# Substitutions in a nanobody against MsrB

The target is peptide methionine sulfoxide reductase MsrB from the Bacteroidota/Chlorobiota group.

Target sequence: MQTWNDVIRLANHGSPAPDKRVEKTDAEWRAQLTPEQYHVTREHGTERAFTGEYCEAHEAGLYACVCCGTPLYDSRTKFESGTGWPSFTQPVDESAIRYKKDTSYGMTRVEVLCNVCDAHQGHVFPDGPPPGGLRLCINSASVKLVSETQKA

Starting nanobody, numbered sequentially along the chain: EVQLVESGGGLVQPGRSLTLSCAASGFQPRYQRMGWYRQAPGKQRELVAAILLLSKTYADSVKGRFTISRDNAKNSIYLQMNSLRPEDTALYYCAKWLGSFEDYIDNEDYIYWGQGTQVTVSS

Modelled complex:
């Protein structure tokens, strides 16, 4: 279970290397992603609060990176944060995402990225529920839900 | 580093059973699409069974005879093979997909393979 101290350590020292990276050109990403998905994941955009597909989603499953399909979040760690973005308490494992300090908008935050393809996901905050205290505040446009009942 | 180690193959008589095991390391199987392929001599490698979360899929030729399962505590998947037939003779490979999307299923560049375990069904 990651805590805020783990997030800061990983942001400063790096996450475990993934077994394989996915690297594509901007043109290749534009060809596979919708304009909104591209803006969020490749241009570090933020979807408007309360507008994302998964803001109020309760379906059981796995949230995968919309760009490369890497599993990132388990629906069982999703919680209602009241912020207008889907929120998770933990990634699926330590190597799924990586953290980067972000000084955008005149403040310091910690950015969450897919560790396999560098897709922007959102930000992480220390105001989440116990025991870990994390709120992974994630753009719906950066993920796709793989339902538990989706064919294997 | 992703590693998949198959075991449990062997020579068996028709009608008997075998259980194949695949021990995984370098990742946790509980979040991954994993499965079994087989390749008989002179034939293309074919999907036998796959598991993702709660969902299981089987080739038509093995439905009702084979069962895939996952033990997350042991980081392993299994293939229970019942009512074995001579046409089940093949080299059986454990597989792990890179991504969870269906369009990765058919792209072998995004599949990690084990070394294979031989199953031979003959009198």
């Amino acid at each position: 279970m990651q805590t805020w101290n783990d997030v800061i350590r990983l942001a400063n020292h790096g996450s475990p290397a993934p077994d394989k990276r996915v690297e594509k050109t901007d043109a290749e990403w534009r060809a596979q992603l919708t304009p909104e998905q591209y803006h969020v994941t490749r241009e570090h955009g933020t979807e408007r609060a309360f507008t994302g597909e998964y803001c109020e989603a309760h379906e059981a499953g796995l949230y995968a990176c919309v760009c490369c399909g890497t599993p990132l979040y388990d629906s069982r760690t999703k919680f209602e944060s009241g912020t207008g973005w889907p929120s998770f308490t933990q990634p699926v494992d330590e190597s799924a995402i990586r953290y980067k300090k972000d000084t955008s908008y005149g403040m310091t935050r910690v950015e969450v990225l897919c560790n396999v393809c560098d897709a922007h996901q959102g930000h992480v905050f220390p105001d989440g529920p116990p025991p870990g205290g994390l709120r992974l505040c994630i753009n719906s446009a950066s993920v796709k839900l793989v339902s538990e009942t989706q064919k294997a | 580093e992703v590693q998949l180690v198959e075991s449990g193959g062997g020579l068996v008589q028709p009608g008997r059973s075998l259980t194949l095991s695949c021990a995984a390391s370098g990742f946790q199987p509980r979040y991954q699409r994993m499965g079994w392929y087989r390749q008989a001599p002179g034939k293309q490698r074919e999907l036998v069974a796959a598991i993702l979360l709660l969902s299981k899929t089987y080739a038509d030729s093995v439905k009702g005879r084979f069962t895939i399962s996952r033990d997350n505590a042991k980081n392993s998947i299994y293939l229970q093979m019942n009512s074995l037939r001579p046409e089940d003779t093949a080299l059986y490979y454990c597989a792990k997909w890179l991504g969870s999307f269906e369009d990765y299923i058919d792209n072998e560049d995004y599949i990690y393979w084990g070394q294979g375990t031989q199953v031979t069904v003959s009198s």

Every structure and binding outcome here is computed, and none has been measured.

## R33I

What happens when Arg33 in the binder's CDR1 becomes isoleucine?

Prediction: R33I is predicted to impair binding severely, so the starting nanobody remains the working design. Arg33 rests against the target's last residue, Ala152, and hydrogen-bonds to its backbone. An isoleucine side chain cannot donate that bond. The variant has no reliable modelled pose, however, so the cause is uncertain.

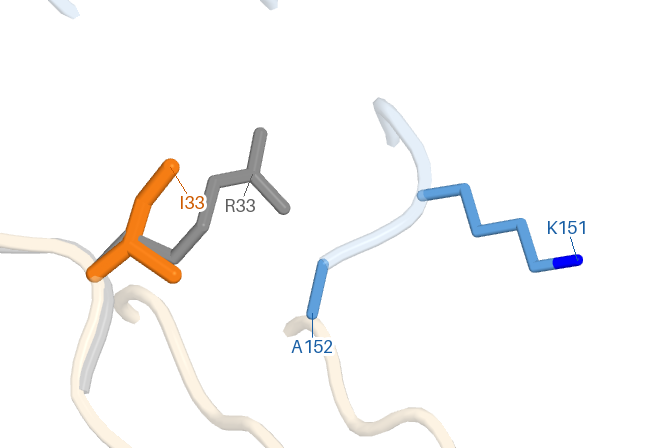
R33I overlaid on the earlier pose near target Lys151 and Ala152, with the old side chain gray, the new one orange and target residues blue. Dashes in these pictures mark polar contacts in a single prediction; a bond that most other predictions lack is treated as absent in the text.

## Q32L

How does leucine fare in place of CDR1's Gln32?

Prediction: Q32L is also predicted to impair binding greatly and is dropped. Gln32 only grazes target Pro71, and the variant cannot be placed on the target with confidence. So faint a contact does not explain so large a loss.

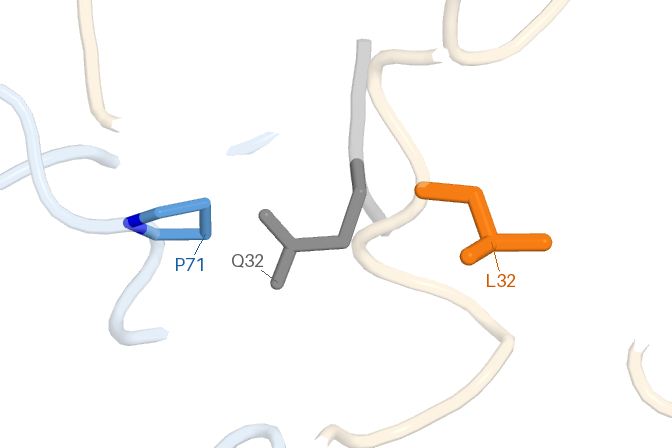
Q32L overlaid on the earlier pose beside target Pro71.

## G99S

What follows from giving CDR3's Gly99 a serine side chain?

Prediction: G99S is predicted to improve binding and enters the working design. Glycine merely brushes target Gly69, whereas serine packs against it and hydrogen-bonds to the backbone of target Cys68. A small hydrogen-bond donor seems to suit this loop.

Binder Phe101 also gains contact with Cys68, and binder Gln28 bonds to the backbone of target Val92. Binder Arg33 and Leu52 lose their contacts with target Ala152, which suggests that Arg33 matters for more than that interaction.

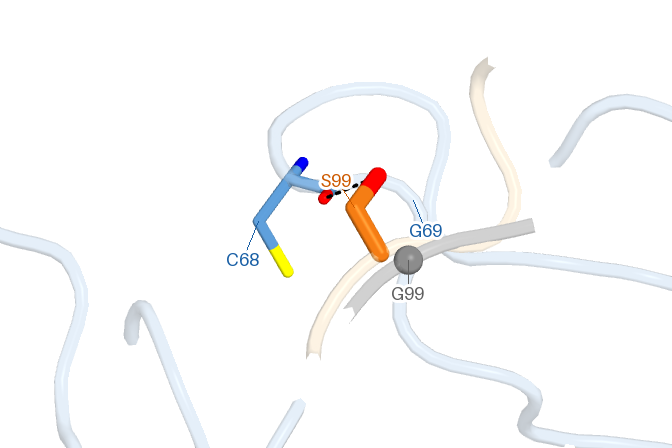
G99S beside target Cys68 and Gly69.

## K56T

Does exchanging Lys56 for threonine in CDR2 matter?

Prediction: The substitution is predicted to improve binding, and the working design now carries K56T/G99S. It removes a positive charge and shortens the side chain, but neither residue touches the target consistently. Elsewhere, binder Val2 stops packing against target Asp19. The contacts leave this gain unexplained.

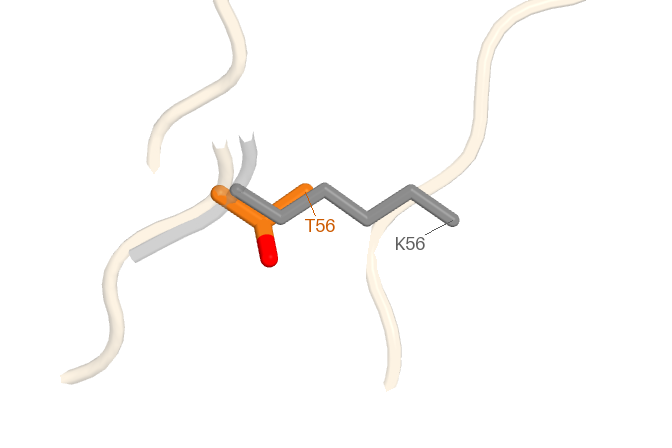
K56T, with no target residue close enough to be drawn.

## L53F

What does phenylalanine do in place of CDR2's Leu53?

Prediction: L53F is predicted to impair binding sharply, so leucine stays. Both side chains lie against target Leu62, Val146 and Glu148. With phenylalanine, though, binder Leu54 loses its packing against Glu148, and binder Leu98 its packing against target Lys20. The larger, rigid ring may reach the same patch only by shifting other parts of the binder.

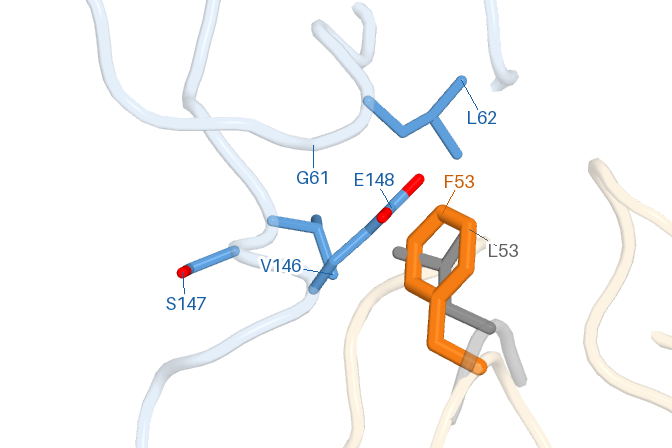
L53F among target Leu62, Val146 and Glu148.

## R30G

How does the design respond when CDR1's Arg30 is cut back to glycine?

Prediction: Modelled binding is greatly impaired, and R30G is set aside. Arg30 sits near target Arg76, a like charge, while glycine makes no lasting contact. Removing the repulsion might seem helpful, and binder Val2 and Gln32 even gain packing, so the contacts do not account for the result. One possibility is that glycine makes CDR1 too flexible.

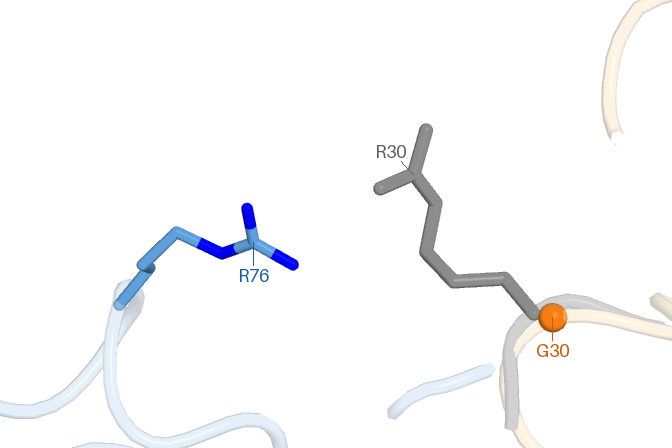
R30G near target Arg76.

## S99D

What if the binder's Ser99 becomes aspartate?

Prediction: S99D is predicted to impair binding heavily, and serine is kept. Aspartate still lies against target Gly69 but loses the bond to the backbone of target Cys68. Binder Phe101 trades Cys68 for target Ala64 and Val146, and binder Tyr104 loses a hydrogen bond to target Lys24. Neither glycine nor charged aspartate has a side-chain donor, which plausibly explains why serine outranks both.

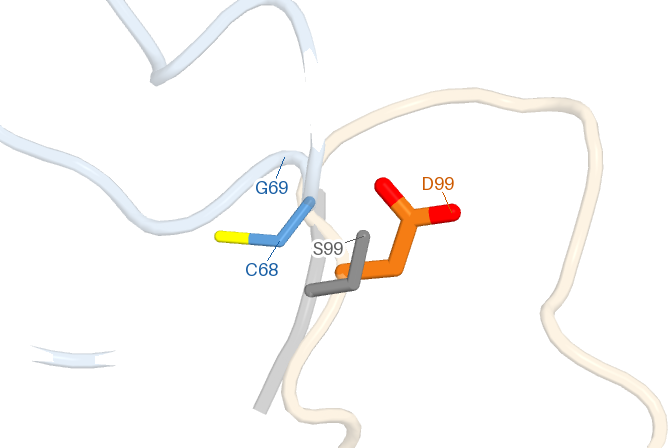
S99D beside target Cys68 and Gly69.

## Y31I

How does isoleucine compare with Tyr31 in CDR1?

Prediction: With Y31I, predicted binding is severely impaired, so tyrosine remains. Both residues pack against target Leu62 and Val92, but only tyrosine also reaches target Asp74 and hydrogen-bonds to it. This patch has hydrophobic and polar parts, and isoleucine appears to satisfy only the first.

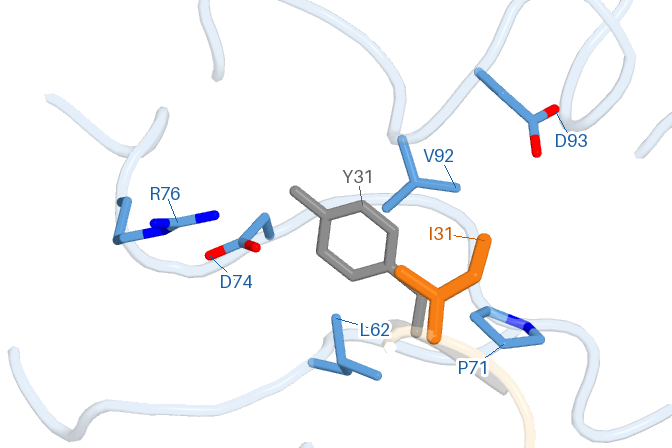
Y31I among target Leu62, Asp74 and Val92.

## S100E

What is the effect of replacing CDR3's Ser100 with glutamate?

Prediction: S100E is predicted to impair binding and is not carried forward. The main-chain hydrogen bond with target Gly69 survives, but serine's additional bond to that residue goes, and glutamate lies against target Val146. Elsewhere some contacts form, while binder Leu53 loses Val146 and binder Tyr104 its bond to target Lys24. A long, charged side chain is probably a poor match for this largely nonpolar spot.

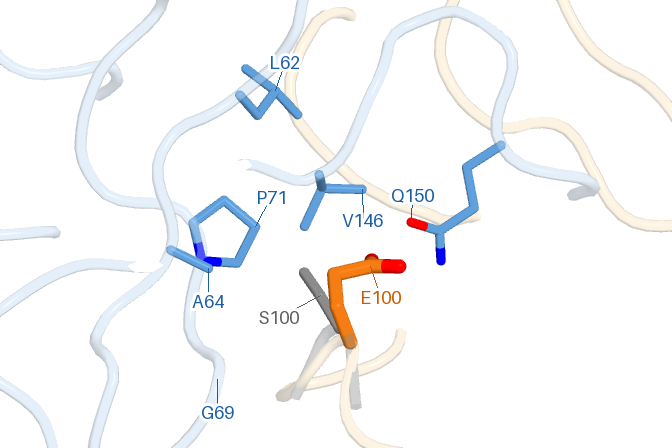
S100E near target Gly69, Pro71 and Val146.

## L52E

And what does glutamate do in place of Leu52 in CDR2?

Prediction: A large impairment of binding is predicted, leaving the working design unchanged. Leucine only skims target Val146, and glutamate finds no stable partner. Binder Ser100 loses its side-chain bond to target Gly69, and binder Phe101 its contact with target Lys144. Leucine may help position the binding loops despite its light contact.

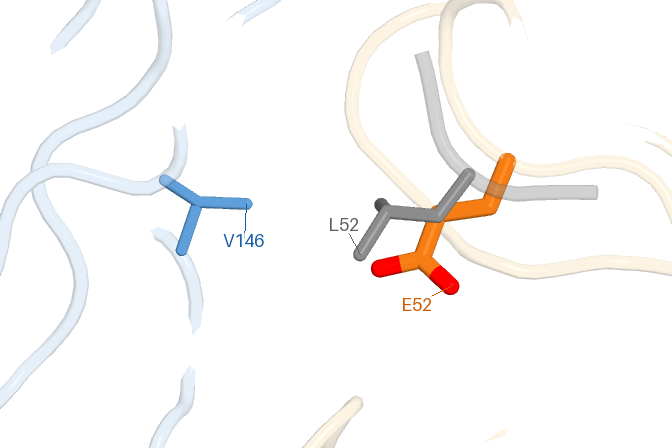
L52E near target Val146.

## D109G

What comes of changing CDR3's Asp109 to glycine?

Prediction: D109G is predicted to impair binding, so aspartate is retained. Either residue hydrogen-bonds to target Lys20 through its own backbone, so no lost contact explains the decline. Glycine may loosen the loop, or the negative charge may be useful near the lysine.

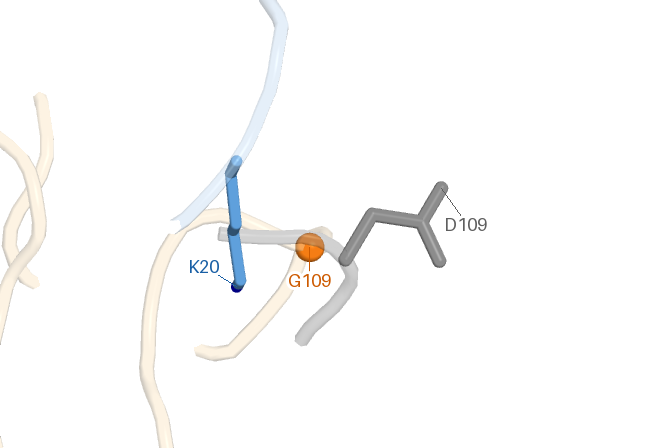
D109G beside target Lys20.

## S100V

How does valine fare in place of the binder's Ser100?

Prediction: S100V is predicted to improve binding and joins the working design. Valine keeps the main-chain bond with target Gly69 and exchanges serine's side-chain bond for packing against target Gly69 and Pro71. Binder Arg33 regains target Ala152, and the backbone of binder Gln28 bonds to target Asp93, although binder Leu53 loses target Val146.

Valine and glutamate give up the same hydrogen bond with opposite outcomes. The likely difference is that a compact, hydrophobic side chain fits beside the proline ring.

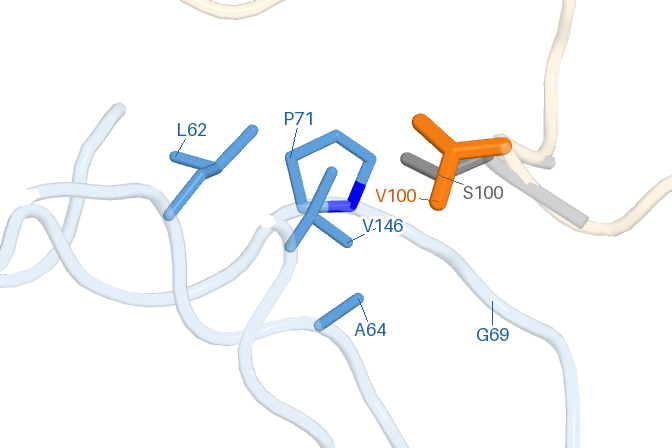
S100V near target Gly69, Pro71 and Val146.

## L52Y

What happens when the binder's Leu52 becomes tyrosine?

Prediction: L52Y is predicted to impair binding greatly and is discarded. In the working design, leucine now rests against target Ala152. Tyrosine keeps that contact and adds target Leu62 and Val146, but binder Ser55 and Thr57 lose their bonds to the backbones of target Thr149 and Ala152, respectively. Binder Val2 also loses its bond to target Asp19. The extra bulk may disturb how CDR2 holds the target's tail.

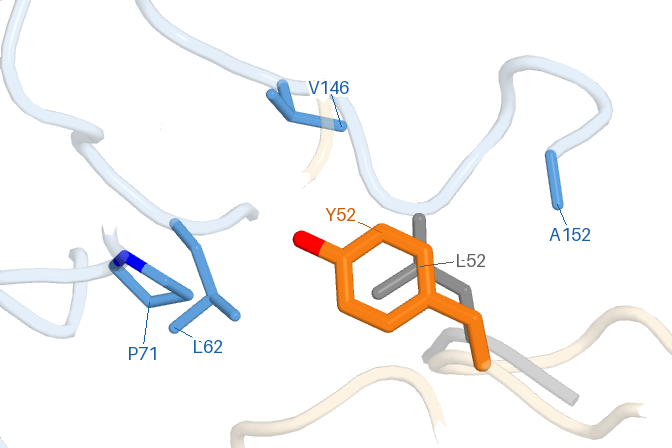
L52Y among target Leu62, Pro71, Val146 and Ala152.

## Y112G

What results from reducing CDR3's Tyr112 to glycine?

Prediction: Y112G is predicted to leave binding about the same, and the working design keeps tyrosine. Tyr112 packs against target Asp19 and Lys20 and bonds to the latter's backbone, whereas glycine hardly reaches Lys20. Binder Val2 trades its bond to Asp19 for packing. The tyrosine's contacts therefore seem dispensable.

The bonds from binder Ser55 and Thr57 that vanish with L52Y vanish here too, so their loss alone is unlikely to explain that earlier result.

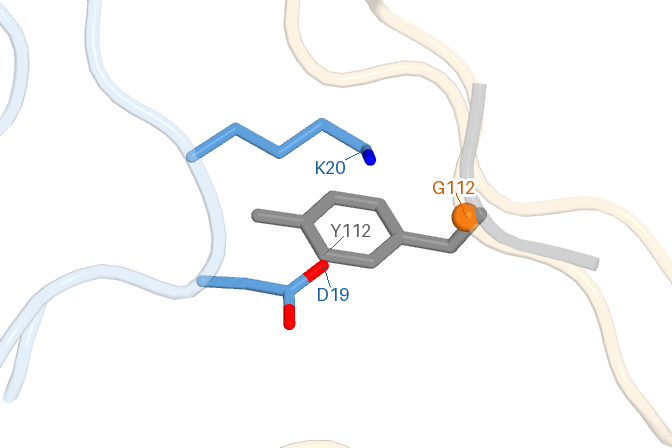
Y112G beside target Asp19 and Lys20.

## L52P

How does proline compare with the binder's Leu52?

Prediction: Computed binding is strongly impaired, and L52P is not adopted. Proline has no persistent target contact, and binder Arg33 also lets go of target Ala152. Binder Tyr31 shifts from target Val92 to Glu148. Proline restricts the backbone and lacks an amide hydrogen, so it may distort CDR2. Taken with glutamate and tyrosine, it suggests that this position needs leucine's shape as well as its hydrophobicity.

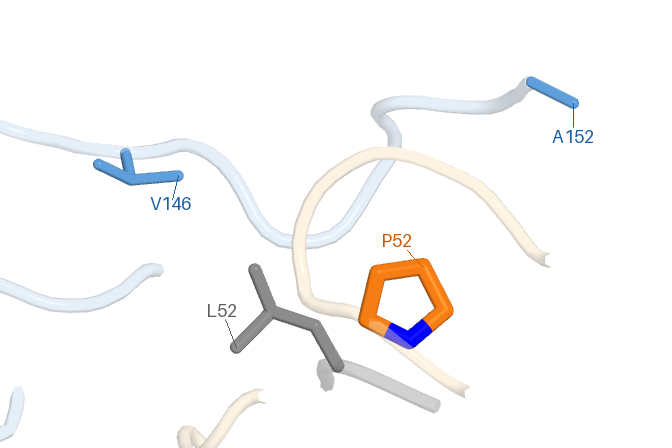
L52P near target Val146 and Ala152.

## K56T/G99S/S100V

The best design of the series carries K56T/G99S/S100V. Together these substitutions are predicted to improve binding greatly over the start, and the interface is modelled with confidence.

Its sequence: EVQLVESGGGLVQPGRSLTLSCAASGFQPRYQRMGWYRQAPGKQRELVAAILLLSTTYADSVKGRFTISRDNAKNSIYLQMNSLRPEDTALYYCAKWLSVFEDYIDNEDYIYWGQGTQVTVSS

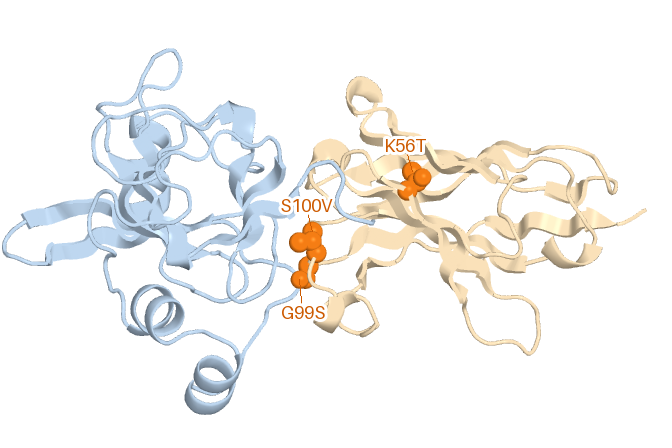
The whole complex, with the target pale blue, the binder pale orange and the K56T/G99S/S100V side chains as orange spheres.

What does this target want from a binder? At the target loop from Cys68 to Pro71, the predictions favor a small hydrogen-bond donor at binder position 99 and a compact hydrophobic residue at 100, with no acidic side chain at either. Binder Phe101 and Tyr104 extend this contact surface, though neither is varied here.

In CDR1, they favor Tyr31, whose ring and hydroxyl serve target Leu62, Val92 and Asp74 together. In CDR2, which meets the target's C-terminal stretch, they favor leucine at 52 and 53. The aromatic replacements tried there, along with glutamate or proline at 52, are best avoided.

The predictions also prefer binder Arg30, Gln32, Arg33, Thr56 and Asp109 to the alternatives tried, for reasons the contacts do not settle. Visible contact is an imperfect guide on this target: binder Tyr112 can lose its whole side chain with little predicted effect, while replacing the lightly engaged Gln32 with leucine is costly.